Target sequence, UPF0102 protein DESME_11475 from Desulfitobacterium: MSAGPKKERGQQGENLAAQIVVSKWLKILMRNFRCSVGEMDIIALEGNRLIFIEVRTRSTPKFGWGEESIQSKKRGRLQRIAEYFLLSRQYREWPPIRFDLIAIRWDEDNPQTKWIKGI

Starting sequence, a 74-residue minibinder: QKLTRKQYFYLYLRHILRTKYGFDDDDDEDALFEANKDLFGDDDAANDAFFEALGFTKEDIEAYVEKGKKLLAQ

Here is the predicted structure of the unmutated complex.
């Protein structure tokens, strides 16, 4: 049982995702947002739209890139996290929002990354 | 063809993401720049502070800018 530093790989994945976000001319407003209903890895601004981004790091994809993670309960939780963020930042008029996934595979062949918009 | 400091930085950053981390998409990079350029402003110090908040050291930023210039020059 060779235990590598799982925390370090998770941080590398989140740092890589942040670099991907910036490379698209988006401004990161917050990383690792936590509230009573959950967490959000990256919150970024694209023009006037807020983008709430979940980062997933896998050695081997179990379900592909994201289809099986889309359920009504999960979407409801993402919506509540976004609402909590907007309220905690005292937004009076809510901007357009979008939920995205950045998926990172650290398999042995090549690191691969994918940004899936509108999950 | 003279780019701003942030444009050189982003040029090299995208090069690294594509070549080292397999990030390849078909976004229109010019359209994204035009839509979002005002989020960063034109002040080099403010832009560098943003990059530092992402974890790039001042030395990293200078290296990325210089390497971006070399990429454009071929």
């Amino acid at each position: 049982m060779s235990a590598g530093p799982k925390k370090e790989r998770g941080q590398q994945g989140e740092n890589l995702a942040a670099q991907i976000v910036v490379s698209k001319w988006l401004k990161i407003l917050m990383r690792n947002f936590r509230c009573s209903v959950g967490e959000m890895d990256i919150i970024a601004l694209e023009g006037n739209r807020l983008i709430f981004i979940e980062v997933r790091t896998r050695s081997t994809p179990k379900f592909g890139w994201g289809e099986e993670s889309i359920q009504s309960k999960k979407r409801g939780r993402l919506q509540r996290i976004a609402e909590y963020f907007l309220l905690s930042r005292q937004y009076r008029e809510w901007p357009p929002i979008r939920f995205d996934l950045i998926a990172i595979r650290w398999d042995e062949d090549n690191p691969q990354t994918k940004w899936i918009k509108g999950i | 063809q003279k780019l701003t400091r942030k444009q050189y930085f982003y040029l090299y950053l995208r090069h690294i993401l594509r070549t080292k981390y397999g990030f390849d998409d078909d976004d229109d990079e010019d359209a994204l720049f035009e839509a979002n350029k005002d989020l960063f402003g034109d002040d080099d110090a403010a832009n560098d502070a943003f990059f530092e908040a992402l974890g790039f050291t001042k030395e990293d930023i200078e290296a990325y800018v210089e390497k971006g210039k070399k990429l454009l020059a071929q």

The site centred on a target helix bearing Gln19, Ile20, Val22, Ser23 and Lys24, followed by Trp25 and Leu26 in a loop and flanked by strands. The binder's first two helices met Trp25, its third reached Val22, and its Asp25, Asp27 and Glu29 formed salt bridges with the target's Lys24. All structures and outcomes here were computed, and remain plausible predictions untested by experiment.

The first candidate carried F50Y, in the third helix, where Phe50 touched target Val22. It ranked lower, so the starting design remained the running best. Tyr50 lay against target Lys27 and hydrogen-bonded to the Ile28 backbone but left Val22, an exchange that may have been unprofitable in this setting.

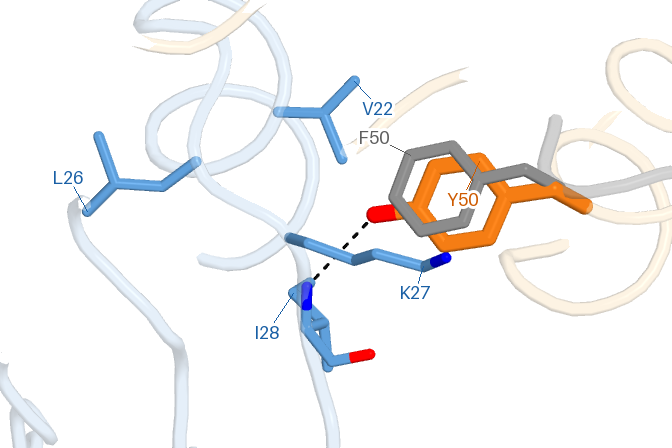
F50Y near target Val22, Lys27 and Ile28, with the old side chain gray, the new one orange and target residues blue. Throughout, dashed lines are the polar contacts of just the one model drawn; only those that persist from model to model count as bonds in the text.

Y10M replaced a first-helix tyrosine that rested on target Val22 and Trp25. Predicted binding was improved, and this became the running best. Met10 kept both partners and added target Ser23, suggesting that a flexible nonpolar chain followed this surface better than a rigid ring.

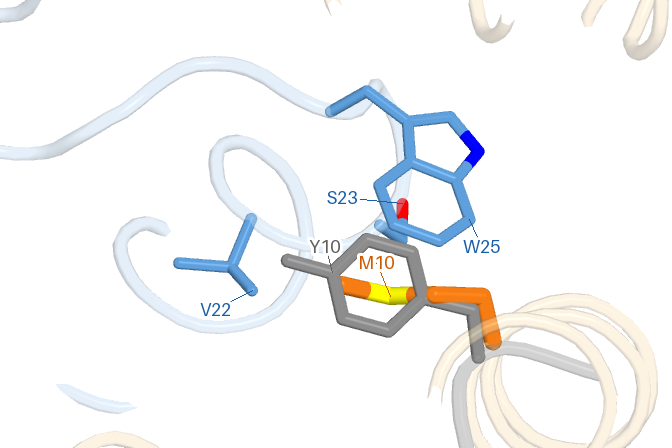
Y10M beside target Val22, Ser23 and Trp25.

R14K altered a first-helix arginine that lay near the like charge of target Lys24. The substitution was predicted to be tolerated, without gain, and was not kept. Lys14 touched target Ser23; conserving the positive charge probably left the local balance much as it was.

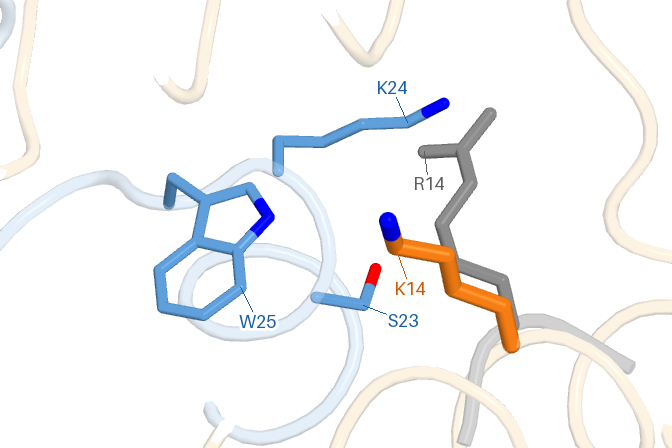
R14K with target Ser23, Lys24 and Trp25.

K6L+L13E changed two first-helix residues, Lys6 against target Trp25 and Leu13 against target Ser23. The pair was inferior by the score and was dropped. Leu6 still met Trp25, whereas Glu13 only grazed target Gln19 and Ser23. Trading a nonpolar contact for a carboxylate was a plausible cause, although neither substitution was tested alone.

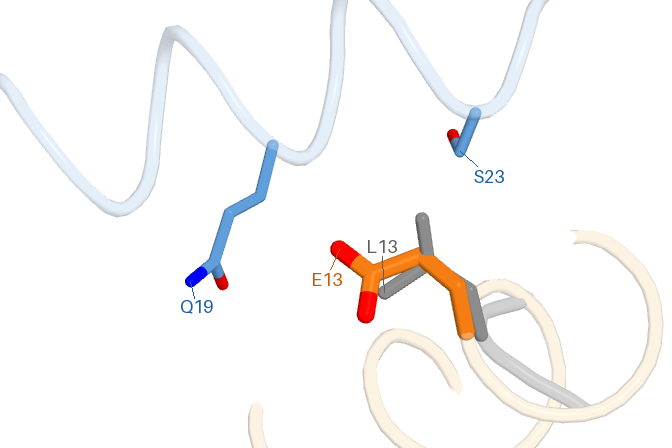
L13E near target Gln19 and Ser23.

F23T fell in the loop after the first helix, where Phe23 nestled among target Ile20, Lys24, Thr113 and Trp115. Predicted binding was reduced, and phenylalanine stayed. Of those partners Thr23 reached only Ile20, being presumably too small to span the patch.

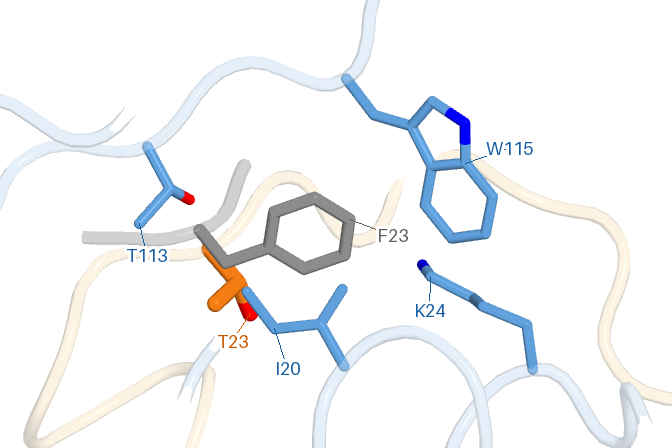
F23T among target Ile20, Lys24, Thr113 and Trp115.

F23W offered that same patch a larger ring. It ranked below the running best. Trp23 preserved the phenylalanine's contacts and added target Lys114, so the contacts did not explain the result; the extra bulk may have fitted awkwardly.

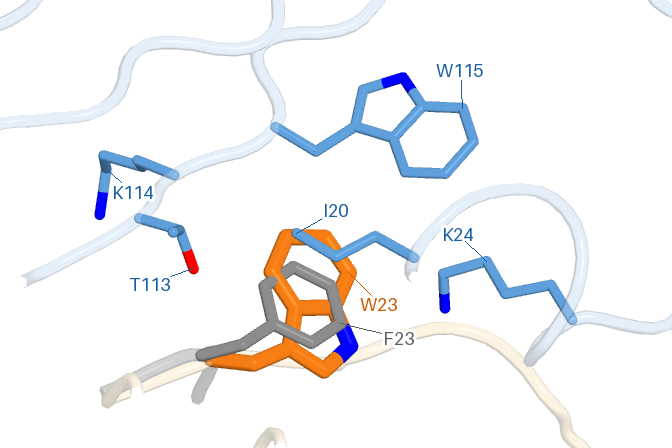
F23W with target Ile20, Lys24, Thr113, Lys114 and Trp115.

R14M+K20E replaced Arg14, near target Lys24, and Lys20, a first-helix residue that brushed target Pro111. The combination was predicted to be severely damaging and was discarded. No reliable binding arrangement emerged, so new contacts could not be assigned. The shift toward negative charge may have mattered, but neither substitution could be singled out.

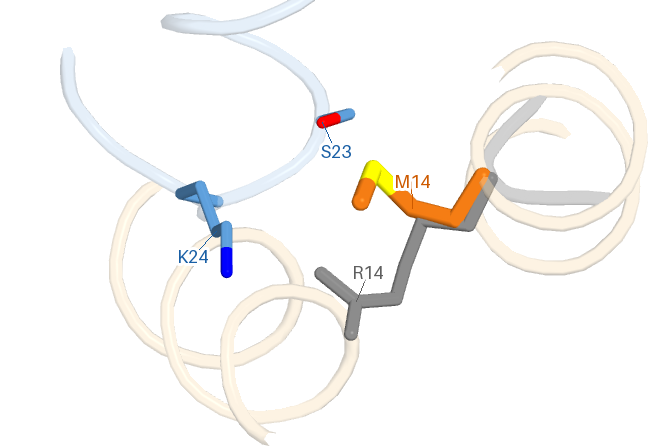
R14M, laid onto the earlier design's pose, near target Ser23 and Lys24.

In M10A+F33K, the original Met10 covered target Val22, Ser23 and Trp25, and Phe33 met Trp25 from the second helix. This candidate ranked far lower and was set aside. Ala10 scarcely reached Val22 and Ser23, and although Lys33 stayed against Trp25, binder Lys6 lost it. Thinner nonpolar cover around the tryptophan was a likely joint cause.

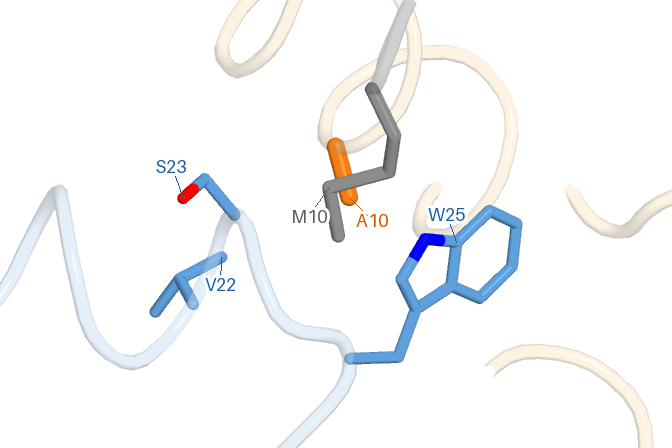
M10A beside target Val22, Ser23 and Trp25.

L39I+F56Y involved Leu39, in the second helix against target Lys27 and Leu45, and Phe56, in a loop against target Gln19. Predicted binding was essentially unchanged, and neither was adopted. Ile39 kept Lys27 and exchanged Leu45 for target Glu46, while Tyr56 only skimmed Gln19. These positions seemed to allow some latitude, unless opposing effects cancelled.

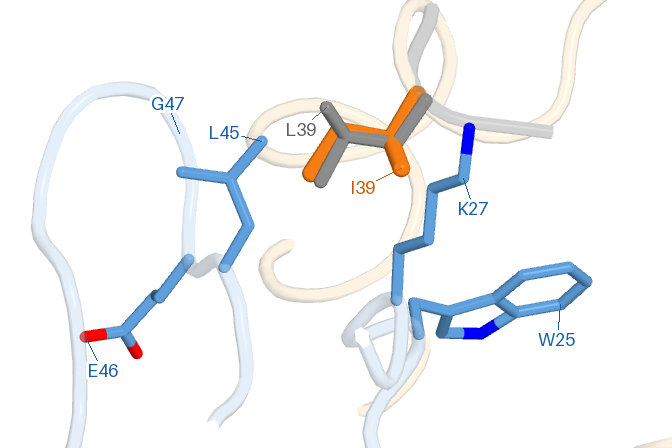
L39I near target Lys27, Leu45 and Glu46.

R14A cut back the arginine beside target Lys24 to a methyl group. It ranked about level with the running best, which stood. Ala14 made no lasting target contact, so either arginine contributed little here or relief of charge repulsion offset its loss.

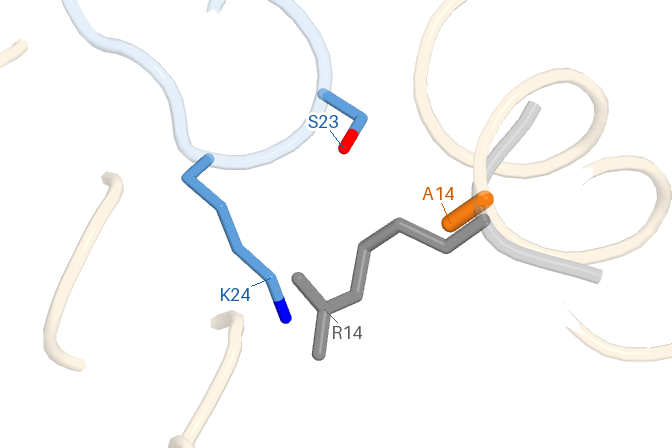
R14A with target Ser23 and Lys24.

F23I put a branched aliphatic chain where Phe23 met target Ile20, Lys24, Thr113 and Trp115. It was inferior by the score and was not retained. Ile23 touched target Leu16, Ile20 and Thr113 but missed Lys24 and Trp115. Hydrophobicity alone apparently could not replace the ring's flat shape and reach.

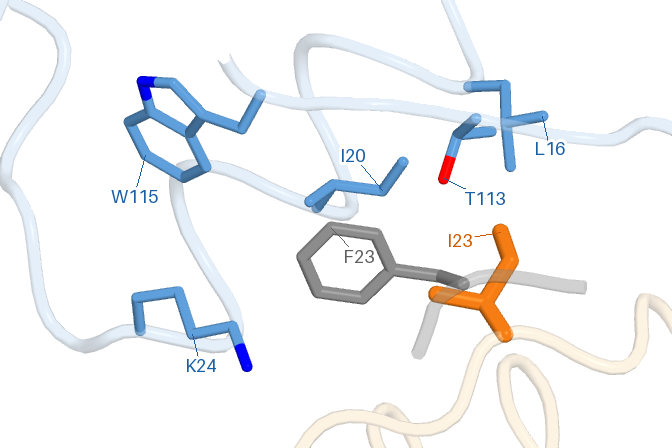
F23I among target Leu16, Ile20, Lys24, Thr113 and Trp115.

N36I replaced a second-helix asparagine that touched target Trp25 and hydrogen-bonded to the backbone of target Gly47. It was predicted to be damaging, and Asn36 stayed. Ile36 found no stable partner, and the binder shifted, its Lys6, Gln7 and Met10 all leaving Trp25. The amide's hydrogen bond, which isoleucine cannot make, probably helped hold the binder in register.

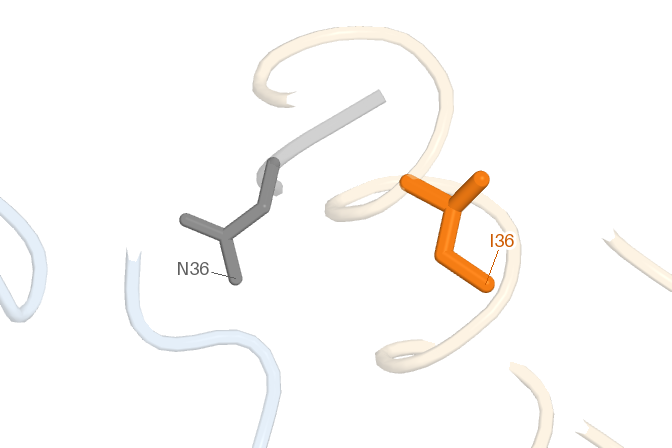
N36I, with the old binder laid onto the new pose.

F40Y added a hydroxyl to a loop phenylalanine lying on target Trp25 and Leu26. It was predicted to be advantageous and joined Y10M in the running best. Tyr40 kept those contacts, touched target Lys27 and hydrogen-bonded to the Leu26 backbone, while binder Leu39 gained a backbone hydrogen bond to Lys27. The hydroxyl seemingly supplied a polar anchor at no cost to ring packing.

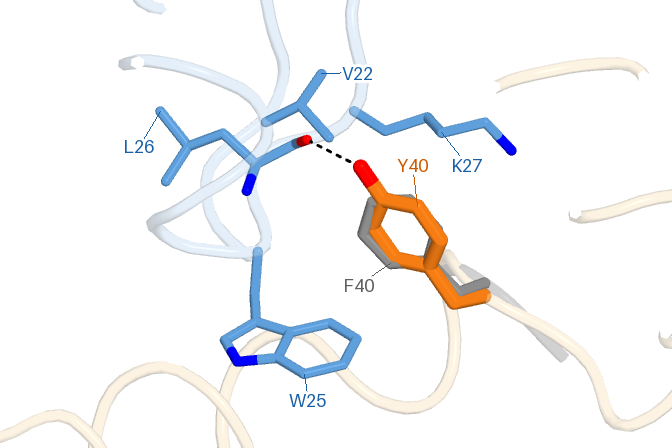
F40Y beside target Trp25, Leu26 and Lys27.

K6D reversed the charge of the lysine resting on target Trp25. The ranking was about the same, and Lys6 was retained. Asp6 also touched Trp25, which suggested that this contact did not require a particular charge.

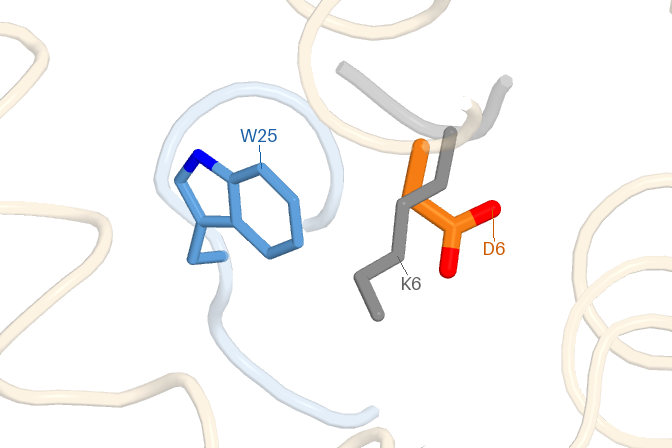
K6D next to target Trp25.

F23Y+N36D altered both the ring among target Ile20, Lys24, Thr113 and Trp115 and the amide bonded to target Gly47. Predicted binding was reduced, and the pair was dropped. Tyr23 lost Lys24, and Asp36 kept target Trp25 but lost the Gly47 bond, perhaps because a carboxylate cannot donate a hydrogen bond. Either change could have been responsible.

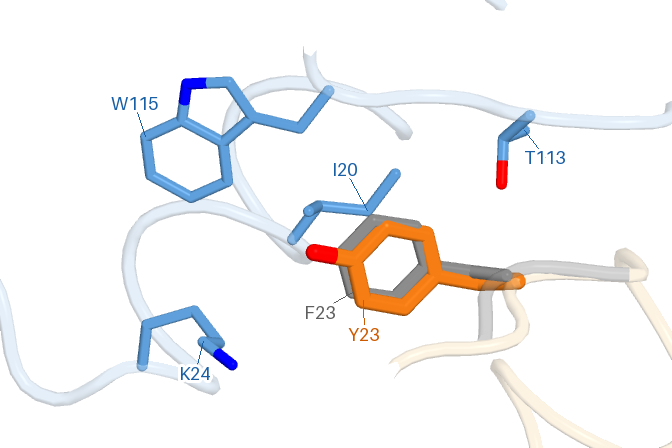
F23Y among target Ile20, Lys24, Thr113 and Trp115.

R14H replaced an arginine that, in the current running best, lay against target Ser23 and hydrogen-bonded to its backbone. The candidate ranked lower and was not kept. His14 made only glancing contact with target Ser23 and Lys24. Since alanine had been tolerated, albeit before F40Y, an ill-fitting ring may have mattered as well as the lost bond.

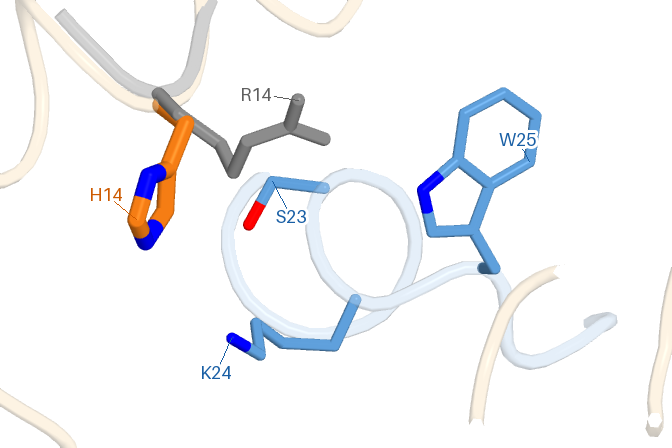
R14H with target Ser23, Lys24 and Trp25.

F50Y+F56I changed Phe50, now against target Val22 and Lys27, and Phe56, against target Gln19. It was superior by the score and became the running best. Tyr50 held both partners while touching target Ile28 and hydrogen-bonding to its backbone. Ile56 kept Gln19, binder Leu54 gained packing and a backbone hydrogen bond there, and binder Phe51 reached Val22. Because F50Y alone had ranked lower, the smaller Ile56 or the substitutions adopted since may have let the third helix settle more closely.

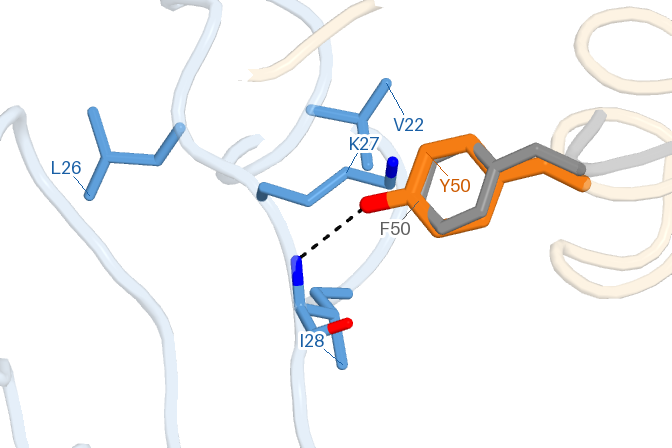
F50Y near target Val22, Leu26, Lys27 and Ile28.

L17N placed an amide in the first helix, where Leu17 lay across target Gln19 and Ile20. It was predicted to be damaging, and leucine stayed. Asn17 kept both contacts and hydrogen-bonded to target Gln19 and Ser23. However, binder Tyr21 lost its contact with target Pro111 and its backbone pairing with target Thr113, and binder Phe23 left target Lys24. The new bonds probably did not repay these losses and the cost of stripping water from an amide.

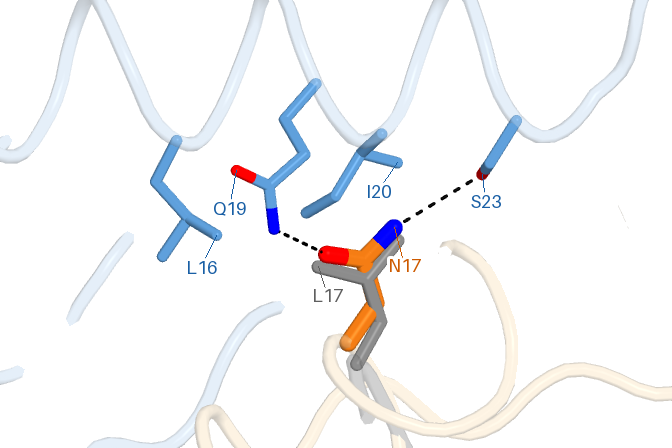
L17N among target Leu16, Gln19, Ile20 and Ser23.

The best design overall carried Y10M+F40Y+F50Y+F56I and ranked far higher than the start, with a confidently predicted interface.

Its sequence: QKLTRKQYFMLYLRHILRTKYGFDDDDDEDALFEANKDLYGDDDAANDAYFEALGITKEDIEAYVEKGKKLLAQ

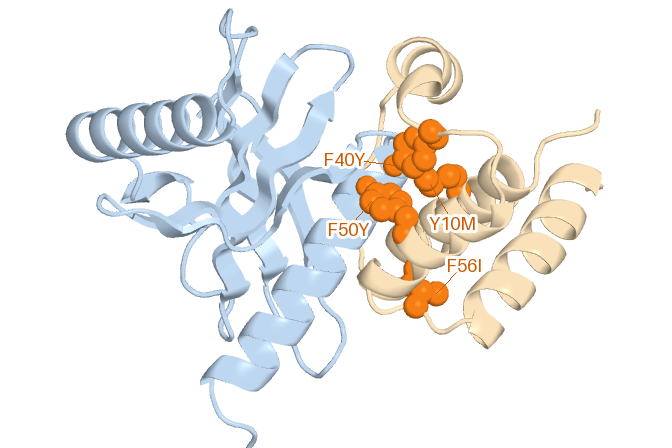
The final complex, with the target pale blue, the binder pale orange and side chains that differ from the start as orange spheres.

The predictions favored a binder that covered the target's Ile20, Val22 and Trp25 with closely fitting nonpolar side chains: methionine at binder position 10, leucine at 17 and phenylalanine at 23, with less direct support for Leu13 and Phe33. They also favored hydrogen bonds to the target backbone from binder Asn36, Tyr40 and Tyr50, the last only in a design that also carried Ile56. The binder's acidic residues at 25, 27 and 29 paired with target Lys24 but were never varied, while positions 6 and 14 accepted some changes of charge. The predictions argued against resizing the ring at 23, making 17 polar, removing the amide at 36 or placing histidine at 14, and most strongly against the combinations M10A+F33K and R14M+K20E.